A nanobody against a VapC ribonuclease

The binder covered a largely helical patch on ribonuclease VapC from a Caldilineaceae bacterium. Hydrophobic side chains from neighbouring helices formed the middle of this surface, bordered by exposed backbone, polar strand residues and the target's N-terminal loop. Every structure and effect on binding described here was predicted by computation, and none was measured.

Target sequence: MADSRICVDTDIVVDYLQGKHDAFINAILRFDACITSITLFELESVATLTTRQTQLLYQVYLAVNTLPFDDEAARHTARIMKEHRANERQLGLNDALVAGICVAAQVPLLTRKVRSFRYVEDLQVITPEDLAEI

Starting nanobody, numbered sequentially rather than by an antibody scheme: QVQLQESGGGLVQAGGSLRLSCAASGSTDGRFNMGWYRQAPGKQRELVAHSIGRGFLIYADSVKGRFTISRDNAKNTVYLQMNSLKPEDTAVYYCNANYYRAGLPRYEYWGQGTQVTVSS

Predicted starting complex, target first:
């Protein structure tokens, strides 16, 4: 059963805030769009948003639901990090947490960072270019 | 089963106004993203305006500043206020809803359409 959800990574939201709207708009028109709690943390941690960007960010929150970092996400994150470490592959902590949440929720991740996630084999990664072709 | 019922179309002079309504009915244990598309004869259906989630609003460039989408979530009803109408706005206007329930695929619904004709 295909899930109707898509998870939008931090870089896609930042693109939207900077006037590069297409990927985010396509995601929310065509899917039940989500962000992870890690993306929420990252967006709330940005100290230098203009007033306009802050207003745009609050509008983003109107369009999306937030996927939690729960027990299942934690177990998947731990597995992913152990697998990367065992194979001498790099994955930053925040990216591992995002991946673990998406795997636990069985939701594909929309991101430009294809190379970062290339070894997370049970994560479906969608790029803005992929989304345009769907 | 969900049904969309549009109303408010008609004939209007250029510069005039119309207000379209669309109500979603049927058993609903989920949520809707609702909006409006239009199709003029011989042309592709195009987005006019959409309301996503808790109030993220999308407008086609051609209608920005003239059309306003709004929503009454208690009634599952979406409205399109169309001001400063132009002959180019002549089209059949279709209500669109994307219905989401936990653990199930998205279902997309379309209304029957309502004709808007703008005469010069």
């Amino acid at each position: 059963m295909a899930d109707s959800r898509i998870c939008v990574d931090t870089d896609i939201v930042v693109d939207y805030l900077q006037g590069k709207h297409d990927a985010f708009i396509n995601a929310i028109l065509r899917f039940d769009a989500c962000i992870t709690s890690i993306t929420l943390f990252e967006l709330e941690s940005v100290a230098t948003l203009t007033t306009r960007q802050t207003q745009l960010l609050y509008q983003v929150y109107l369009a999306v639901n937030t996927l939690p970092f729960d027990d299942e996400a934690a177990r998947h994150t731990a597995r992913i990090m152990k697998e990367h470490r065992a194979n001498e592959r790099q994955l930053g902590l925040n990216d591992a947490l995002v991946a673990g949440i998406c795997v636990a929720a069985q939701v594909p991740l929309l991101t430009r960072k294809v190379r970062s996630f290339r070894y997370v084999e049970d994560l479906q990664v969608i790029t803005p270019e992929d989304l345009a072709e769907i | 089963q969900v049904q969309l019922q549009e109303s408010g179309g008609g004939l209007v002079q250029a510069g005039g106004s119309l207000r379209l309504s669309c109500a979603a009915s049927g058993s609903t244990d989920g949520r809707f993203n609702m909006g409006w598309y239009r199709q003029a004869p011989g042309k592709q259906r195009e987005l006019v305006a959409h309301s996503i989630g808790r109030g993220f609003l999308i407008y086609a460039d051609s209608v920005k500043g003239r059309f306003t989408i709004s929503r009454d979530n208690a009634k599952n009803t979406v409205y399109l206020q169309m001001n400063s109408l132009k002959p180019e706005d002549t089209a059949v206007y279709y209500c669109n809803a994307n219905y989401y329930r936990a653990g199930l695929p998205r279902y997309e619904y379309w209304g029957q359409g309502t004709q808007v004709t703008v005469s010069s």

At the start, the binder's CDR2 lay across the hydrophobic middle, while Arg31 in CDR1 formed a salt bridge with target Asp32. CDR3 reached the target's N-terminal end and the region around Phe31. Each trial was compared with the working design, meaning the best one up to that point.

The first trial, I52L+I58V, changed CDR2 where Ile52 rested on target Ile28 and Ala63, and Ile58 on target Ile25, Ile28 and Leu29. Per the model, the pair probably impaired recognition severely, and no reliable pose emerged. Leucine moves a branch point and valine removes a carbon, so the result suggests that this surface needs a close fit as well as hydrophobicity, though either replacement could have been responsible.

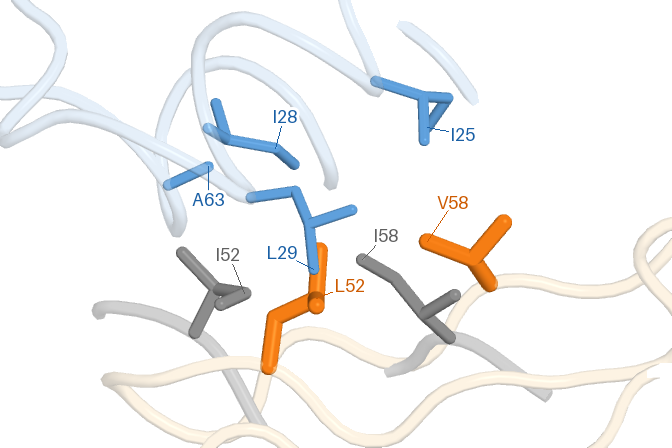
I52L+I58V beside target Ile25, Ile28, Leu29 and Ala63, with old side chains gray, new ones orange and target residues blue. Dashes in these pictures mark polar contacts in a single prediction; only those that persist from model to model count as bonds in the text.

R106D replaced a CDR3 arginine that only grazed target Ser4 and Arg30. With it in place, the binder was predicted to bind far worse and could not be placed with confidence. Such light contacts do not explain the loss. Reversing the charge may have been unfavorable near target Asp3, or may have disturbed the loop.

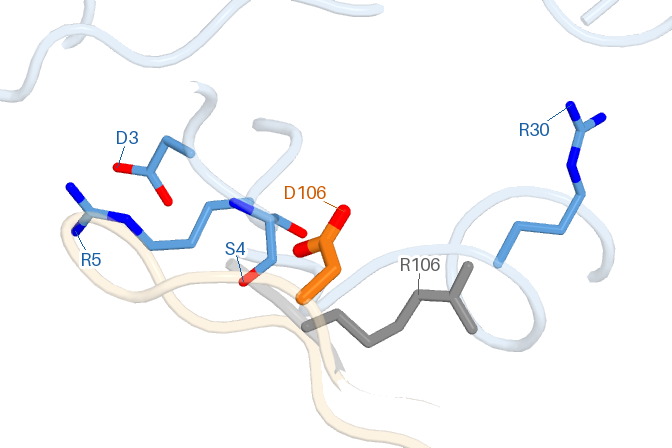
R106D laid onto the earlier design's pose, near target Asp3, Ser4, Arg5 and Arg30.

G53E+I58T altered Gly53, which brushed target Leu62, and Ile58, which sat on target Ile25, Ile28 and Leu29. The variant's predicted affinity sank far below the working design's, with no dependable pose. Both replacements brought polar groups toward hydrophobic surface, a plausible cost that could not be divided between them.

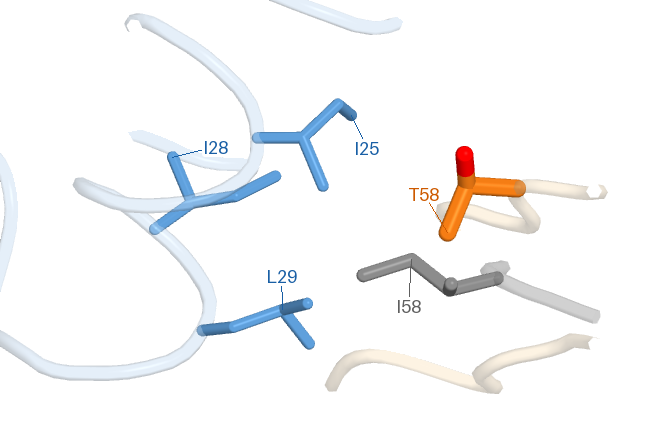
I58T with target Ile25, Ile28 and Leu29.

Y100F removed the hydroxyl from a CDR3 tyrosine that lay against target Ser4, Phe31 and Asp32 and hydrogen-bonded to the Phe31 backbone. My read of the prediction was a gain in affinity, and Y100F entered the working design. Phenylalanine kept the packing without the hydrogen bond. The ring was apparently the useful part, and the hydroxyl may not have repaid the cost of leaving water.

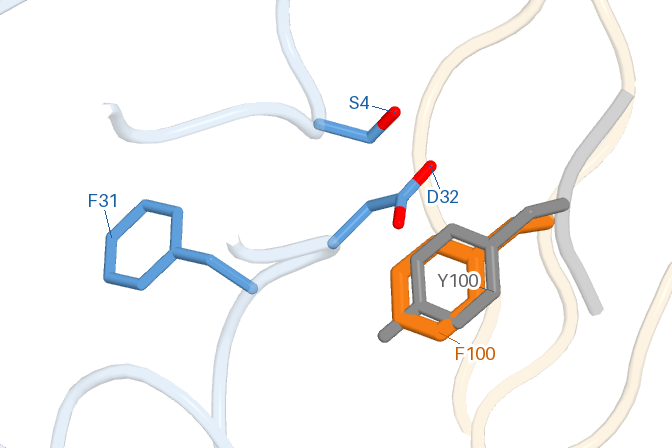
Y100F with target Ser4, Phe31 and Asp32.

F56D changed the CDR2 phenylalanine that nestled among target Tyr16, Phe24, Ile25, Ile28, Gln59, Val60, Leu62 and Ala63. According to the model, it probably damaged recognition badly, leaving no credible pose. A short, charged aspartate would fill little of this hydrophobic site and be costly to bury there.

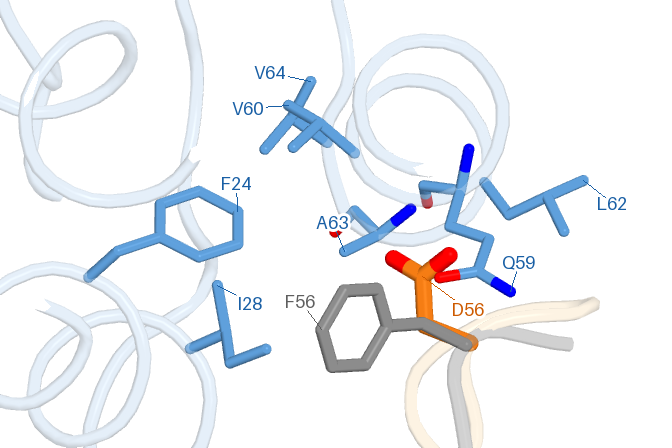
F56D laid onto the earlier design's pose, among target Phe24, Ile28, Gln59, Val60, Leu62, Ala63 and Val64.

F56I put a branched hydrocarbon in place of the same ring, within the same target site. This binder was expected to bind far worse, and its pose was also uncertain. Hydrophobicity alone seemed insufficient, probably because isoleucine lacks the reach and flat face needed to span the site.

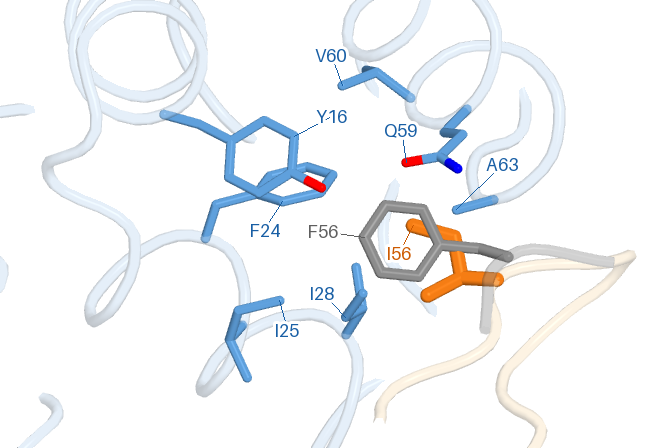
F56I among target Tyr16, Phe24, Ile25, Ile28, Gln59, Val60 and Ala63.

L104M replaced a CDR3 leucine in marginal contact with target Ser4. Predicted affinity stayed about level, and the replacement was not kept. Met104 made a backbone hydrogen bond to Ser4, which needs no particular side chain, so this hydrophobic swap probably changed little that mattered.

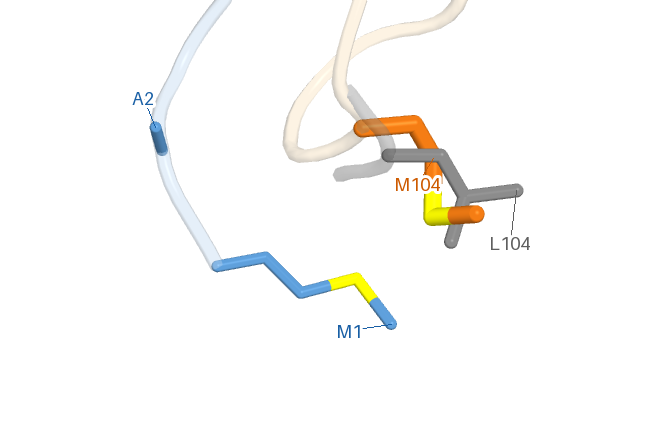
L104M near target Met1 and Ala2.

N98K replaced a CDR3 asparagine that hydrogen-bonded to the backbone of target Leu29. The prediction pointed to a gain in affinity, and N98K joined Y100F in the working design. Lys98 packed against Leu29 instead, while binder Phe56 lost contact with target Val60 and Leu62. Lysine's long hydrocarbon stem may have suited the leucine while leaving its charge exposed, although these contacts explain the gain only in part.

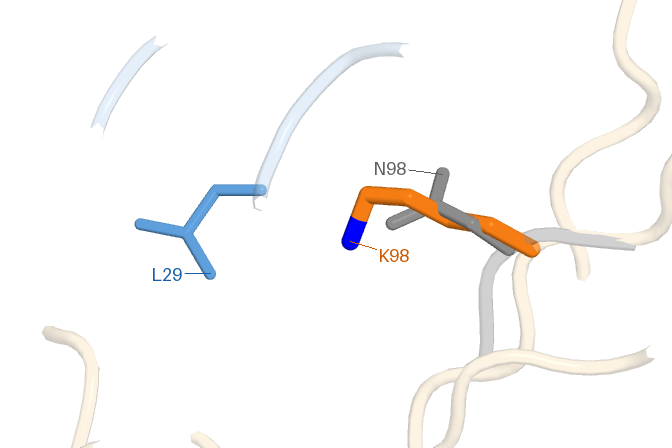
N98K with target Leu29.

Y107E changed a CDR3 tyrosine that had no stable contact with the target. In the model, recognition probably remained intact without improving, so the working design stood. Glu107 also stayed clear of the target. Elsewhere, binder Phe56 regained target Leu62, and binder Lys98 reached target Arg30 and hydrogen-bonded to the Leu29 backbone. Those additions brought no evident benefit, a reminder that more contacts need not mean a better design.

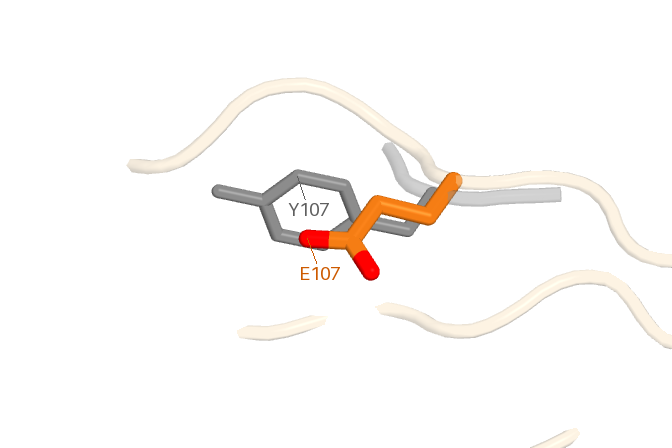
Y107E, with no target residue close enough to draw.

G53A added a methyl group to the CDR2 glycine that lightly touched target Leu62. The binder was predicted to bind far worse. Ala53 did pack against target Ala63, so the new contact offered no explanation. The loop may depend on a backbone shape that glycine adopts more easily than other residues.

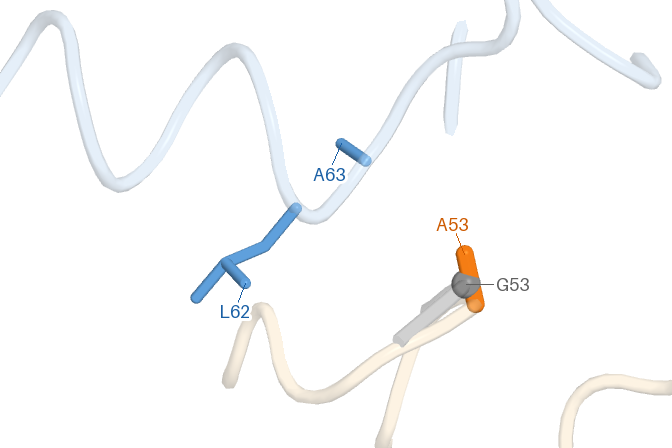
G53A with target Leu62 and Ala63.

G53Y+F56M changed that glycine beside target Leu62 together with Phe56, which then touched target Tyr16, Phe24, Ile25, Ile28, Gln59 and Ala63. The variant's computed affinity fell below the working design's, though less steeply than with G53A. Tyr53 packed on target Asp32 and hydrogen-bonded to it and Asn65. Met56 touched target Ile28, Gln59, Leu62 and Ala63, with a backbone bond to Leu62, but missed Tyr16, Phe24 and Ile25. Binder Arg54 lost its bonds to the backbone of target Tyr61 and Leu62, and binder Ile52 lost target Leu29. The loop seemed to have resettled, with new contacts only partly compensating. Since a variant with tyrosine fared better than one with alanine, bulk alone probably did not explain the losses at position 53.

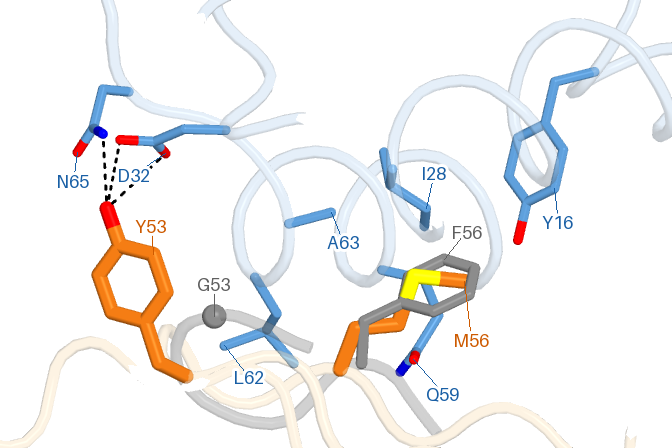
G53Y+F56M with target Tyr16, Ile28, Asp32, Gln59, Leu62, Ala63 and Asn65.

Y99L+L104E changed CDR3 at Tyr99, which had no lasting target contact, and Leu104, which by then made a backbone hydrogen bond to target Ser4. I read the prediction as a gain in affinity, and both replacements were carried forward. Leu99 stayed off the target and Glu104 kept the bond. Binder Arg31 gained packing on target Asp32 and a hydrogen bond to the Ala63 backbone, and binder Phe56 recovered target Val60, while binder Lys98 loosened from target Leu29. The benefit was probably indirect, through how the loops sat, and neither replacement could be credited alone.

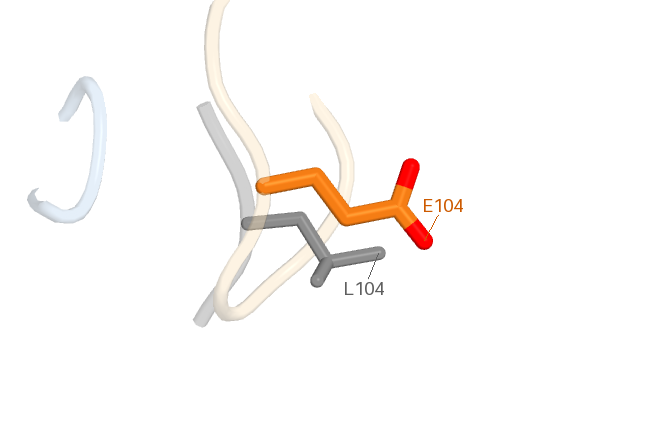
L104E, with no target residue near enough to be shown.

R54I replaced the CDR2 arginine that hydrogen-bonded to target Asn65 and the backbone of Tyr61 and Val64, and held Leu62 through packing and a backbone bond. Per the model, recognition was probably greatly impaired, and no trustworthy pose remained. An isoleucine side chain cannot donate hydrogen bonds, so it presumably left this polar edge without its partner.

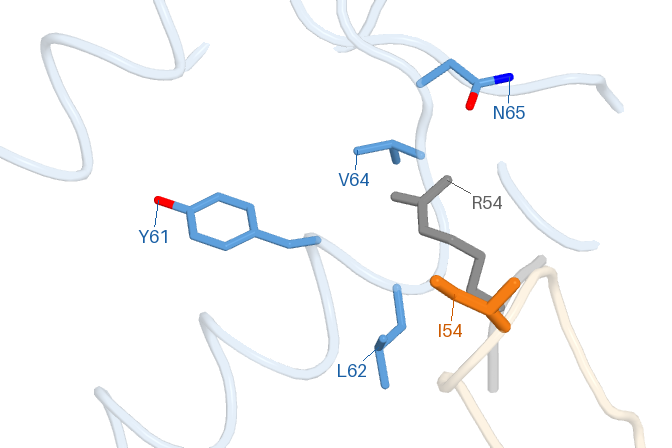
R54I laid onto the earlier design's pose, with target Tyr61, Leu62, Val64 and Asn65.

K98Y+R106Y changed Lys98, now just skimming target Leu29, and Arg106, now hydrogen-bonded to the backbone of target Arg30. With both in place, the binder was predicted to bind far worse. Tyr98 packed on target Leu29 and Arg30, and Tyr106 on Ser4, but the Arg30 bond disappeared. Binder Asn33 gained a bond to the target's Ile28 backbone, while the recent gains at binder Arg31 and Phe56 were undone. The rings may have shifted the binder's seating. The loss was consistent with R106D in suggesting a role for Arg106, but this pair did not isolate it.

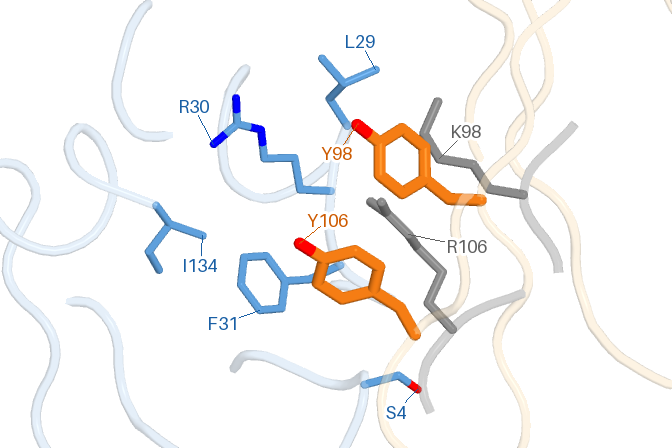
K98Y+R106Y with target Ser4, Leu29, Arg30, Phe31 and Ile134.

P105T replaced a CDR3 proline that faintly touched target Ala2 and Ser4. Predicted affinity remained about level, and the working design was unchanged. Thr105 made only glancing contact with target Met1, Ala2 and Ser4, suggesting that proline's rigidity mattered little at this fringe.

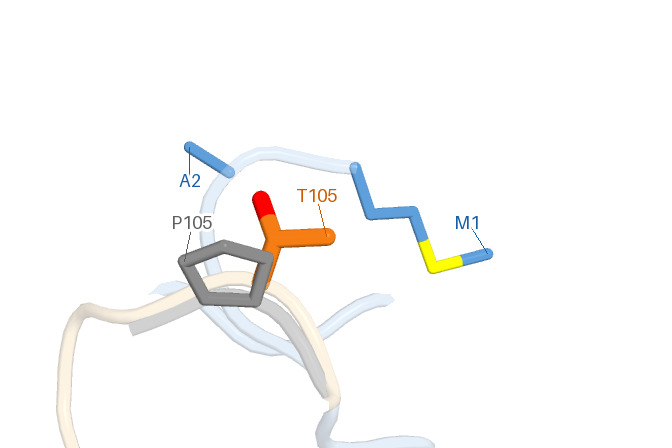
P105T near target Met1 and Ala2.

The best design overall carried N98K+Y99L+Y100F+L104E, all in CDR3. It had a confidently modelled interface and was predicted to bind far better than the start.

Final sequence: QVQLQESGGGLVQAGGSLRLSCAASGSTDGRFNMGWYRQAPGKQRELVAHSIGRGFLIYADSVKGRFTISRDNAKNTVYLQMNSLKPEDTAVYYCNAKLFRAGEPRYEYWGQGTQVTVSS

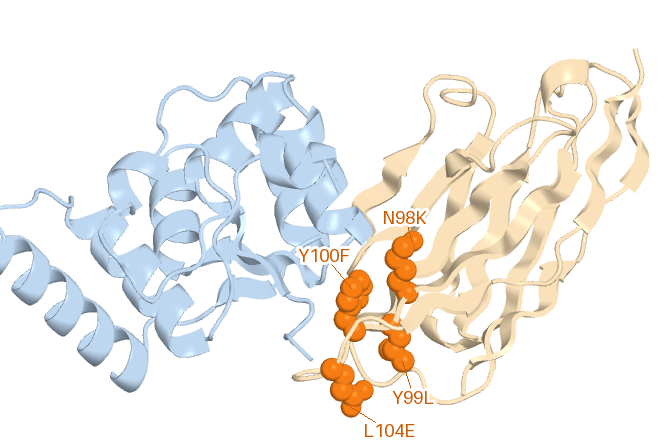
The whole final complex, with the target pale blue, the binder pale orange and side chains that differ from the start as orange spheres.

For this target, the predictions favor keeping CDR2 intact. That means an aromatic Phe56 in the site lined by target Tyr16, Phe24, Ile28 and Ala63, and closely fitting Ile52 and Ile58 over target Ile28 and Leu29, although the isoleucines were changed only in paired trials. They also favor glycine at binder position 53 and a long hydrogen-bond donor, Arg54, against target Tyr61 through Asn65. Binder Arg31 paired with target Asp32 in both the starting and final designs but was never varied.

In CDR3, the predictions favor phenylalanine over tyrosine at 100 against target Phe31, lysine over asparagine at 98 near target Leu29, arginine at 106, and Leu99 with Glu104 as a pair. Binder positions 104, 105 and 107 each tolerated a replacement. The predictions argue against smaller or polar side chains over the hydrophobic middle, replacing Gly53 or Arg54, an acid at 106, and tyrosines at 98 and 106 together.